# Fitting a minibinder to a rhodanese-related sulfurtransferase

The starting design is an 86-residue helical minibinder that rests its first and third helices against a rhodanese-related sulfurtransferase from Gammaproteobacteria. All structures and binding outcomes here are computed predictions, not measurements.

Target sequence: MHSTVVRPKPATSAEALAHFQRLMAFETDCWDVHYALNHNLQDFVLLDVRSLDTAKKGYIAGATLLPYPTINETTLSSYPDDTVFVVYCAGPHCNATEKAAVKLARLGRAVKKMIGGVTGWIDEGFELISDV

Starting binder: VSALERRLIARSIARVLSYLFYYIRELVALPGGRDPAGRRARAYLLAQVAENIRYLERQPGVDPERAASALARLRRYRRRLRAWRN

Folding the sequences together gives this model.
């Protein structure tokens, strides 16, 4: 007889390792992105996936403004196949990054989410630029 | 503490703080807030800020520069919550 603690059975150790490392495999954060941008270590393409109207008022220097609905084969065609994308949106409650990540992954692209978004960036004390 | 463990700790702290600061901003943006619910929310968030300060002051796995930045932000948000009227 087994308790309801061990039923259902736990995942395999390999599955558990992959799952609990998910933060590192699926996500990055504002500190690591800022460090990379300011130390000439940008080996990724940073995408602001908010609407253009919102993004023009304040976005991360070094980001490309690419609203999530516009992600498709054509808009991605200028990026080499091995490009690693990092996507961000407004903040921790914004799900546009997940929508963008699904589109990128369906197109075979490597992608990570920058947790915290724009509000996390500002909270770290990091600057934004604007087109206005 | 391994490099991976330090990064996992730092990423976990970043996630917790992003939500904590979001809730503080939501509270201080509300018109009013003099009612018992608003006062309870402020007290809860002040307690969460204090707990995170204590945690970071004792956490040797976090890069000192990153920890100092997080502590400064926590203290700034504590001031905002304390100044938030009623």
């Amino acid at each position: 007889m087994h308790s309801t603690v061990v039923r259902p059975k736990p995942a395999t150790s390999a599955e558990a390792l992959a799952h609990f490392q998910r933060l590192m495999a699926f996500e990055t954060d504002c500190w690591d992105v800022h460090y990379a941008l300011n130390h000439n270590l940008q080996d990724f393409v940073l995408l602001d996936v908010r609407s253009l109207d919102t993004a023009k008022k304040g976005y991360i220097a070094g980001a490309t403004l690419l609203p999530y609905p516009t992600i498709n084969e054509t808009t991605l065609s200028s990026y080499p196949d091995d490009t690693v994308f990092v996507v961000y949106c407004a903040g921790p409650h914004c799900n546009a990054t997940e929508k963008a990540a699904v589109k990128l992954a369906r197109l075979g692209r490597a992608v990570k989410k920058m947790i915290g978004g724009v509000t996390g960036w500002i909270d770290e004390g990091f600057e934004l630029i604007s087109d206005v | 503490v391994s490099a991976l463990e330090r990064r996992l700790i730092a990423r976990s702290i970043a996630r917790v703080l992003s939500y904590l600061f979001y809730y503080i901003r939501e509270l201080v943006a509300l018109p009013g807030g003099r009612d018992p619910a608003g006062r309870r929310a402020r007290a809860y968030l002040l307690a969460q800020v204090a707990e995170n300060i204590r945690y970071l002051e004792r956490q040797p796995g976090v890069d000192p520069e990153r920890a100092a930045s997080a502590l400064a932000r926590l203290r700034r948000y504590r001031r905002r919550l304390r100044a938030w009227r009623n």

Binder helix 1 runs from target M24, past the acidic E27, D29 and D32, to P92, H93 and D123. Helix 3 covers target W31 and reaches D123 and E124. Each mutant is made from, and compared with, the working design, meaning the best so far. Mutated positions always belong to the binder.

## 1. Positions 8 and 19

Problem: What follows from L to F at position 8 and Y to F at position 19? In helix 1, L8 touches target M24, while Y19 contacts target P92 and H93 and hydrogen-bonds to the P92 backbone.

Solution: The pair is expected to enhance affinity and becomes the working design. F8 stays on M24, F19 keeps only P92, and binder S18 gains contact with P92. A larger nonpolar face against methionine may help, though neither mutation is tested alone.

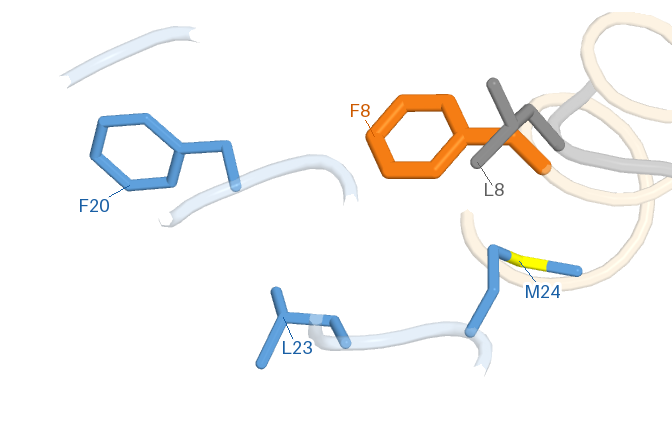
L to F at position 8 near target F20, L23 and M24, with the old side chain gray, the new one orange and target residues blue. In every panel, a dashed line is a polar contact in that particular model; the text follows the consensus of the predictions, so the two can differ.

## 2. Positions 4 and 8

Problem: L4 and F8 both rest on target M24. How do L to M at position 4 and F to Y at position 8 fare?

Solution: Predicted affinity is about the same, so the working design stands. Both replacements touch M24, and Y8 also reaches target L23. This patch seems to accept various bulky side chains.

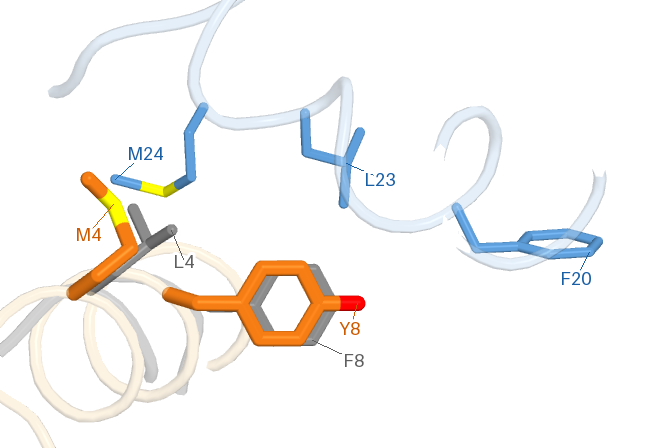
F to Y at position 8 and L to M at position 4, beside target F20, L23 and M24.

## 3. Positions 8 and 83

Problem: What about F to G at position 8, which covers target M24, with A to R at position 83, a helix 3 site without lasting target contact?

Solution: By the model, this mutant is far less likely to bind and is dropped. No reliable bound arrangement emerges. Glycine removes the packing side chain and can loosen a helix, making it the likelier cause.

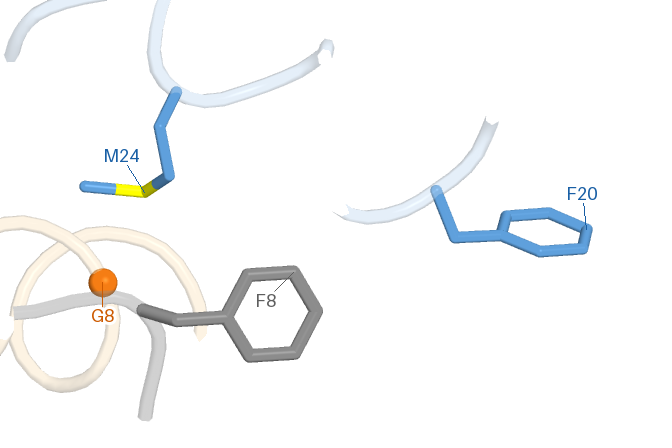
F to G at position 8, overlaid on the earlier pose, with target F20 and M24.

## 4. Positions 25 and 69

Problem: R25 hydrogen-bonds to target T119 and forms a salt bridge with D123, while S69 lies against target W31. What comes of R to T at position 25 and S to F at position 69?

Solution: A large loss of affinity is expected, and the model cannot place the binder with confidence. Threonine may be too short to replace the arginine, or phenylalanine may crowd W31.

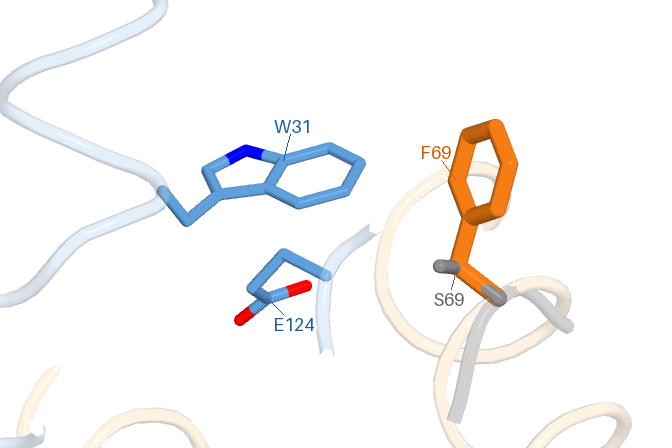
S to F at position 69, with target W31 and E124.

## 5. Positions 11 and 21

Problem: How does the design take R to L at position 11 and F to I at position 21? R11 forms salt bridges with target D29 and D32 and hydrogen-bonds to the E27 backbone. F21 leans on target D123.

Solution: The mutations are expected to reduce affinity and are not kept. I21 still touches D123, and L11 nestles against target L23, M24 and I115 but makes none of the arginine's polar bonds. Leaving the aspartates without that partner probably costs more than the packing returns.

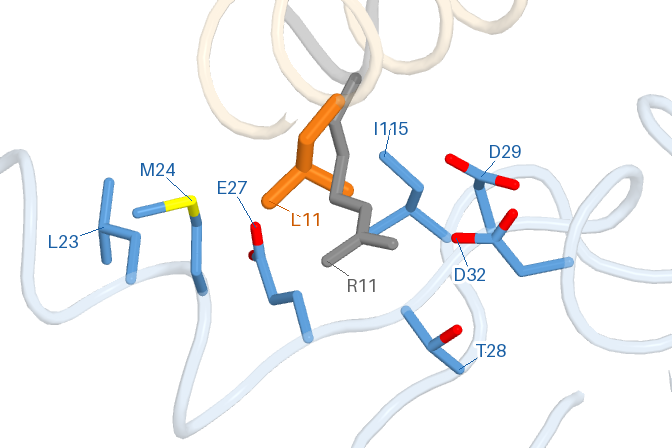
R to L at position 11, among target M24, E27, D29, D32 and I115.

## 6. Positions 11 and 65

Problem: With R11 paired to target D29 and D32, and E65 against target W31, what do R to Y at position 11 and E to T at position 65 do?

Solution: The model finds this mutant less likely to bind. T65 retains W31 and Y11 hydrogen-bonds to target E27, but both salt bridges disappear. A neutral hydroxyl appears to be a poor substitute for positive charge here.

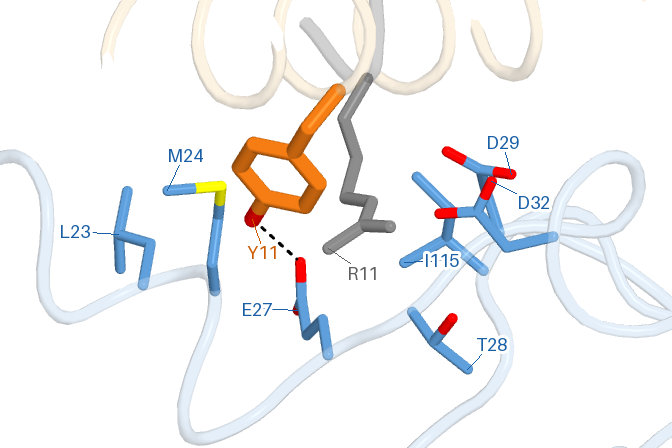
R to Y at position 11, among target M24, E27, D29, D32 and I115.

## 7. Positions 21 and 76

Problem: F21 sits against target D123, which R76 in helix 3 only grazes. What is the effect of F to T at position 21 and R to L at position 76?

Solution: Expected affinity falls sharply, with no dependable model of the complex. Losing the ring's broad surface may be responsible, as may removing positive charge near an acidic patch.

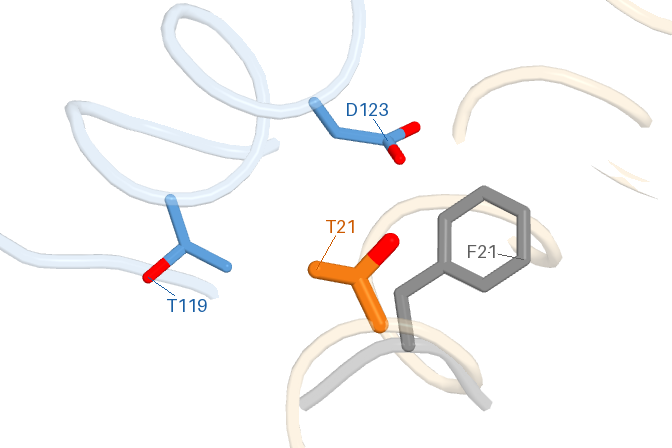
F to T at position 21, beside target T119 and D123.

## 8. Positions 8 and 15

Problem: What if F to G at position 8 comes with R to E at position 15? F8 covers target M24, while R15 pairs with target E27 and touches I115.

Solution: Binding becomes much less likely, by the model, and the binder's placement is uncertain. E15 could repel E27, but G8 also featured in mutant 3, so the charge reversal cannot be singled out.

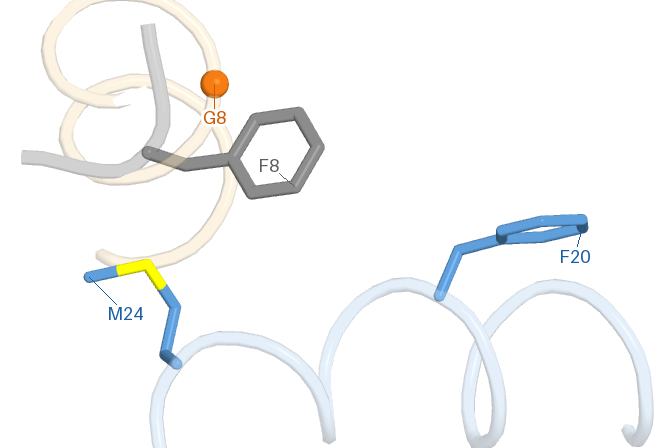
F to G at position 8, superimposed on the earlier pose near target F20 and M24.

## 9. Positions 4 and 19

Problem: L4 touches target M24, and F19 touches target P92. Where do L to P at position 4 and F to E at position 19 lead?

Solution: Affinity is expected to stay roughly level, and the working design is retained. P4 has no lasting target contact, while E19 trades P92 for a hydrogen bond to target H93. Both sites may be forgiving, or their effects may cancel.

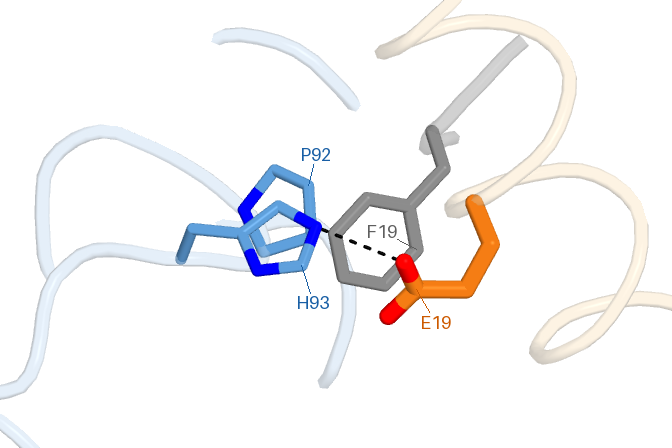
F to E at position 19, with target P92 and H93.

## 10. Positions 18 and 35

Problem: S18 touches only target P92, and D35, in a loop, makes no steady contact. What results from S to Y at position 18 and D to R at position 35?

Solution: This mutant is expected to enhance affinity greatly and takes over as the working design. Y18 fits against target C30, P92, I115, G116, G120 and E124, hydrogen-bonding to the C30 backbone and to E124. It probably fills room left by the two glycines while anchoring its hydroxyl. R35 stays off the interface, although its charge could contribute.

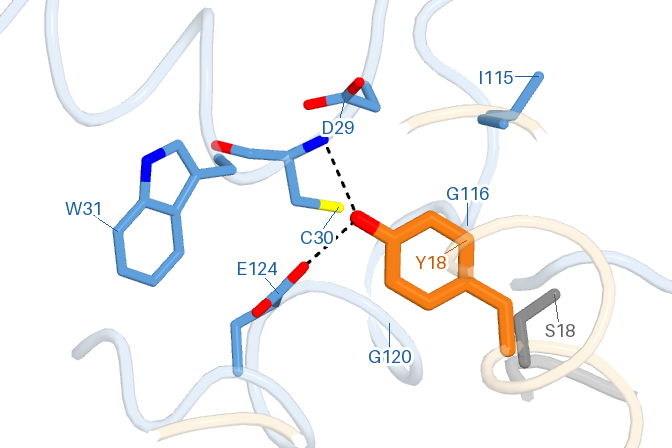
S to Y at position 18, among target C30, I115, G116, G120 and E124.

## 11. Positions 11 and 21

Problem: R11 still pairs with target D29 and D32, and F21 still meets target D123. How do R to F at position 11 and F to L at position 21 compare?

Solution: The mutant is far less likely to bind, by the model, and is set aside. L21 keeps D123, and F11 contacts target L23, M24 and I115 but forms no salt bridges. As with leucine and tyrosine, packing apparently cannot replace the charge, though the smaller residue at 21 may share the cost.

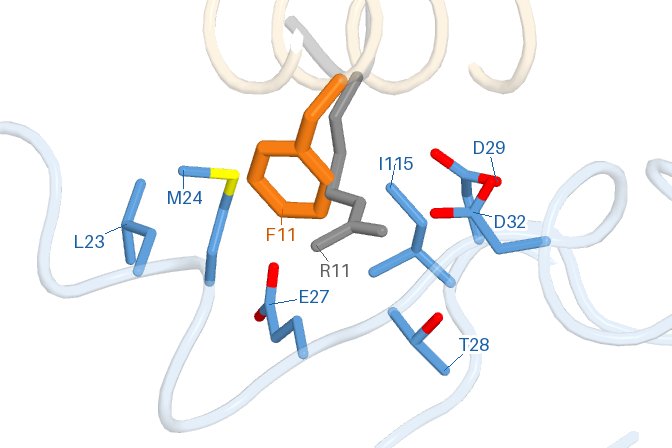
R to F at position 11, among target M24, E27, D29, D32 and I115.

## 12. Positions 15 and 21

Problem: What happens with R to F at position 15 and F to Y at position 21? R15 has a salt bridge to target E27, and F21 rests on target D123.

Solution: These are expected to reduce affinity steeply, and no convincing pose is found. Phenylalanine cannot pair with E27, and the added hydroxyl at 21 may fit poorly. Either could explain the result.

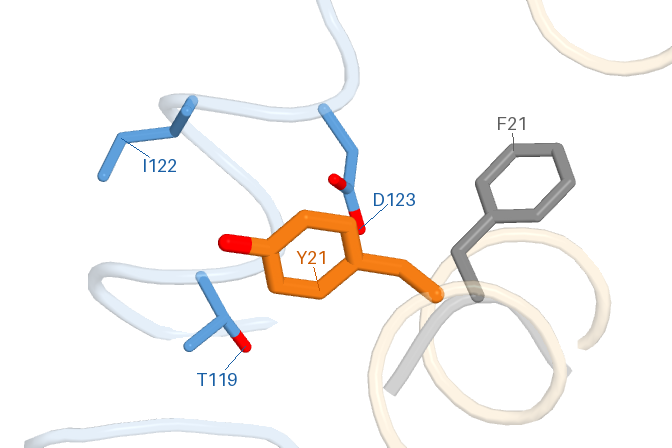
F to Y at position 21, overlaid on the earlier pose, with target T119, I122 and D123.

## 13. Positions 8 and 38

Problem: F8 now lies against target Q21 and M24, while G38 in helix 2 has no regular target partner. What do F to M at position 8 and G to V at position 38 bring?

Solution: The model rates this mutant more likely to bind, and it becomes the working design. M8 keeps the same partners, V38 stays off the target, and binder R25 regains its hydrogen bond to target T119. The contacts explain little, though replacing glycine may steady helix 2.

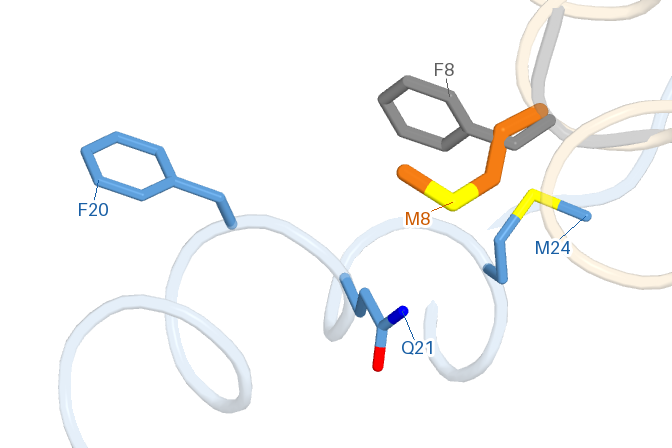
F to M at position 8, beside target F20, Q21 and M24.

## 14. Positions 17 and 73

Problem: How do L to V at position 17 and R to K at position 73 play out? L17 just brushes target D123. R73 forms salt bridges with target D123 and E124 and hydrogen-bonds to the D123 backbone.

Solution: Predicted affinity drops a long way, so neither is kept. K73 preserves both salt bridges but loses the backbone bond and the packing against E124, and binder Y77 no longer packs against D123. Arginine's broad, flat tip may matter beyond its charge, although V17 could also disturb helix 1.

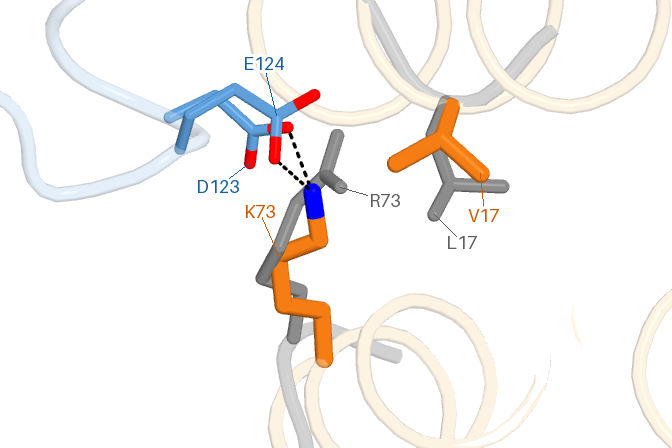
R to K at position 73 and L to V at position 17, with target D123 and E124.

## 15. Positions 11 and 73

Problem: R11 pairs with target D29 and D32, and R73 with target D123 and E124. What follows from R to E at position 11 and R to H at position 73?

Solution: The mutant is much less likely to bind, by the model, which settles on no trustworthy pose. Glutamate would face like charges, and histidine is shorter and mostly neutral, so both acidic patches probably lose an anchor.

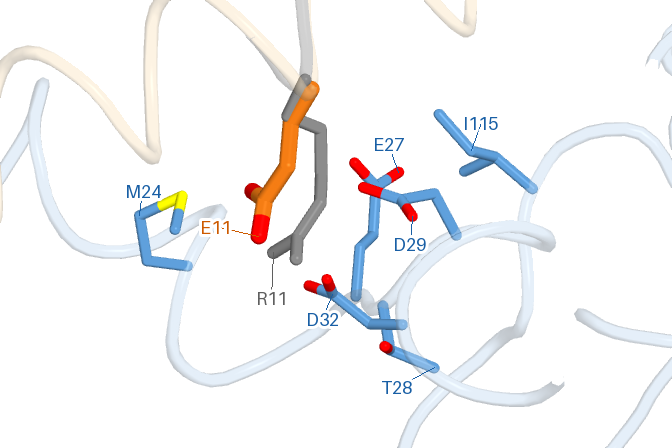
R to E at position 11, placed on the earlier pose near target E27, D29 and D32.

## 16. Positions 4 and 18

Problem: L4 touches target Q21 and M24, while Y18 hydrogen-bonds to target E124 and the C30 backbone. What comes of L to Y at position 4 and Y to F at position 18?

Solution: The pair is expected to reduce affinity markedly and is not adopted. Both replacements keep their packing partners, but F18 loses both hydrogen bonds. Since position 4 tolerated earlier changes, the missing hydroxyl is the likelier cause.

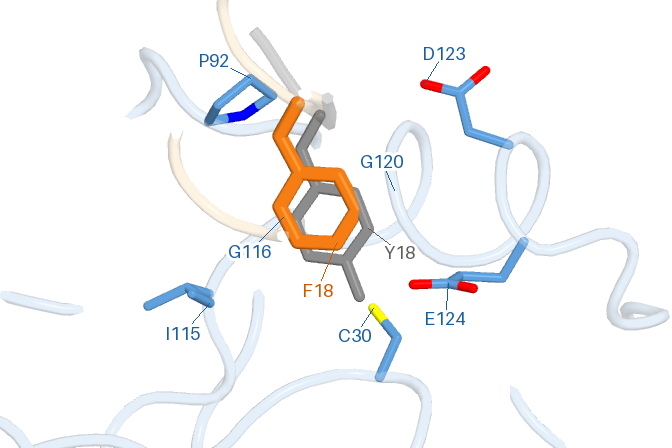
Y to F at position 18, among target C30, P92, G116, G120 and E124.

## The final design

Mutant 13 is the best overall, with a confidently modelled interface and far higher predicted affinity than the start. It carries M8, Y18, F19, R35 and V38.

Final binder: VSALERRMIARSIARVLYFLFYYIRELVALPGGRRPAVRRARAYLLAQVAENIRYLERQPGVDPERAASALARLRRYRRRLRAWRN

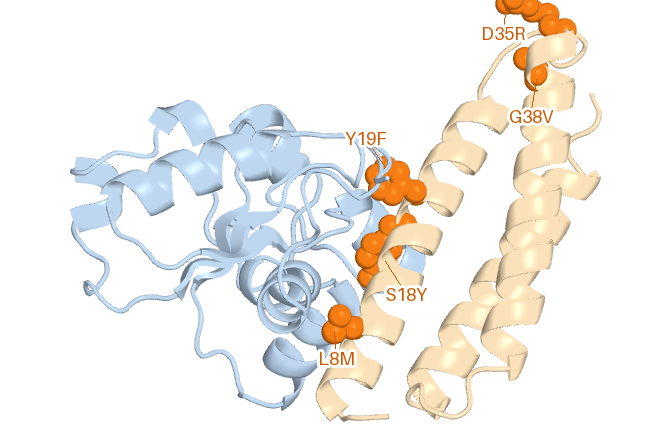
The final complex, with the target pale blue, the binder pale orange and side chains that differ from the start as orange spheres.

## What this target wants

The predictions favor arginines facing the target's acidic patches: binder R11 at D29 and D32, R73 at D123 and E124, and probably R15 at E27. Between the patches they favor tyrosine at position 18, its ring against target G116 and G120 and its hydroxyl bonded to C30 and E124.

Position 8 suits a sizeable, largely nonpolar side chain on target M24. F21 seems worth keeping beside target T119, I122 and D123, as does R25. Binder E65, R66 and S69 cover target W31, while positions 4 and 19 look more adaptable.

The predictions argue against neutral or acidic residues at 11, glycine at 8, phenylalanine at 18, and lysine or histidine at 73. Because the mutations came in pairs, each single-position preference remains an inference.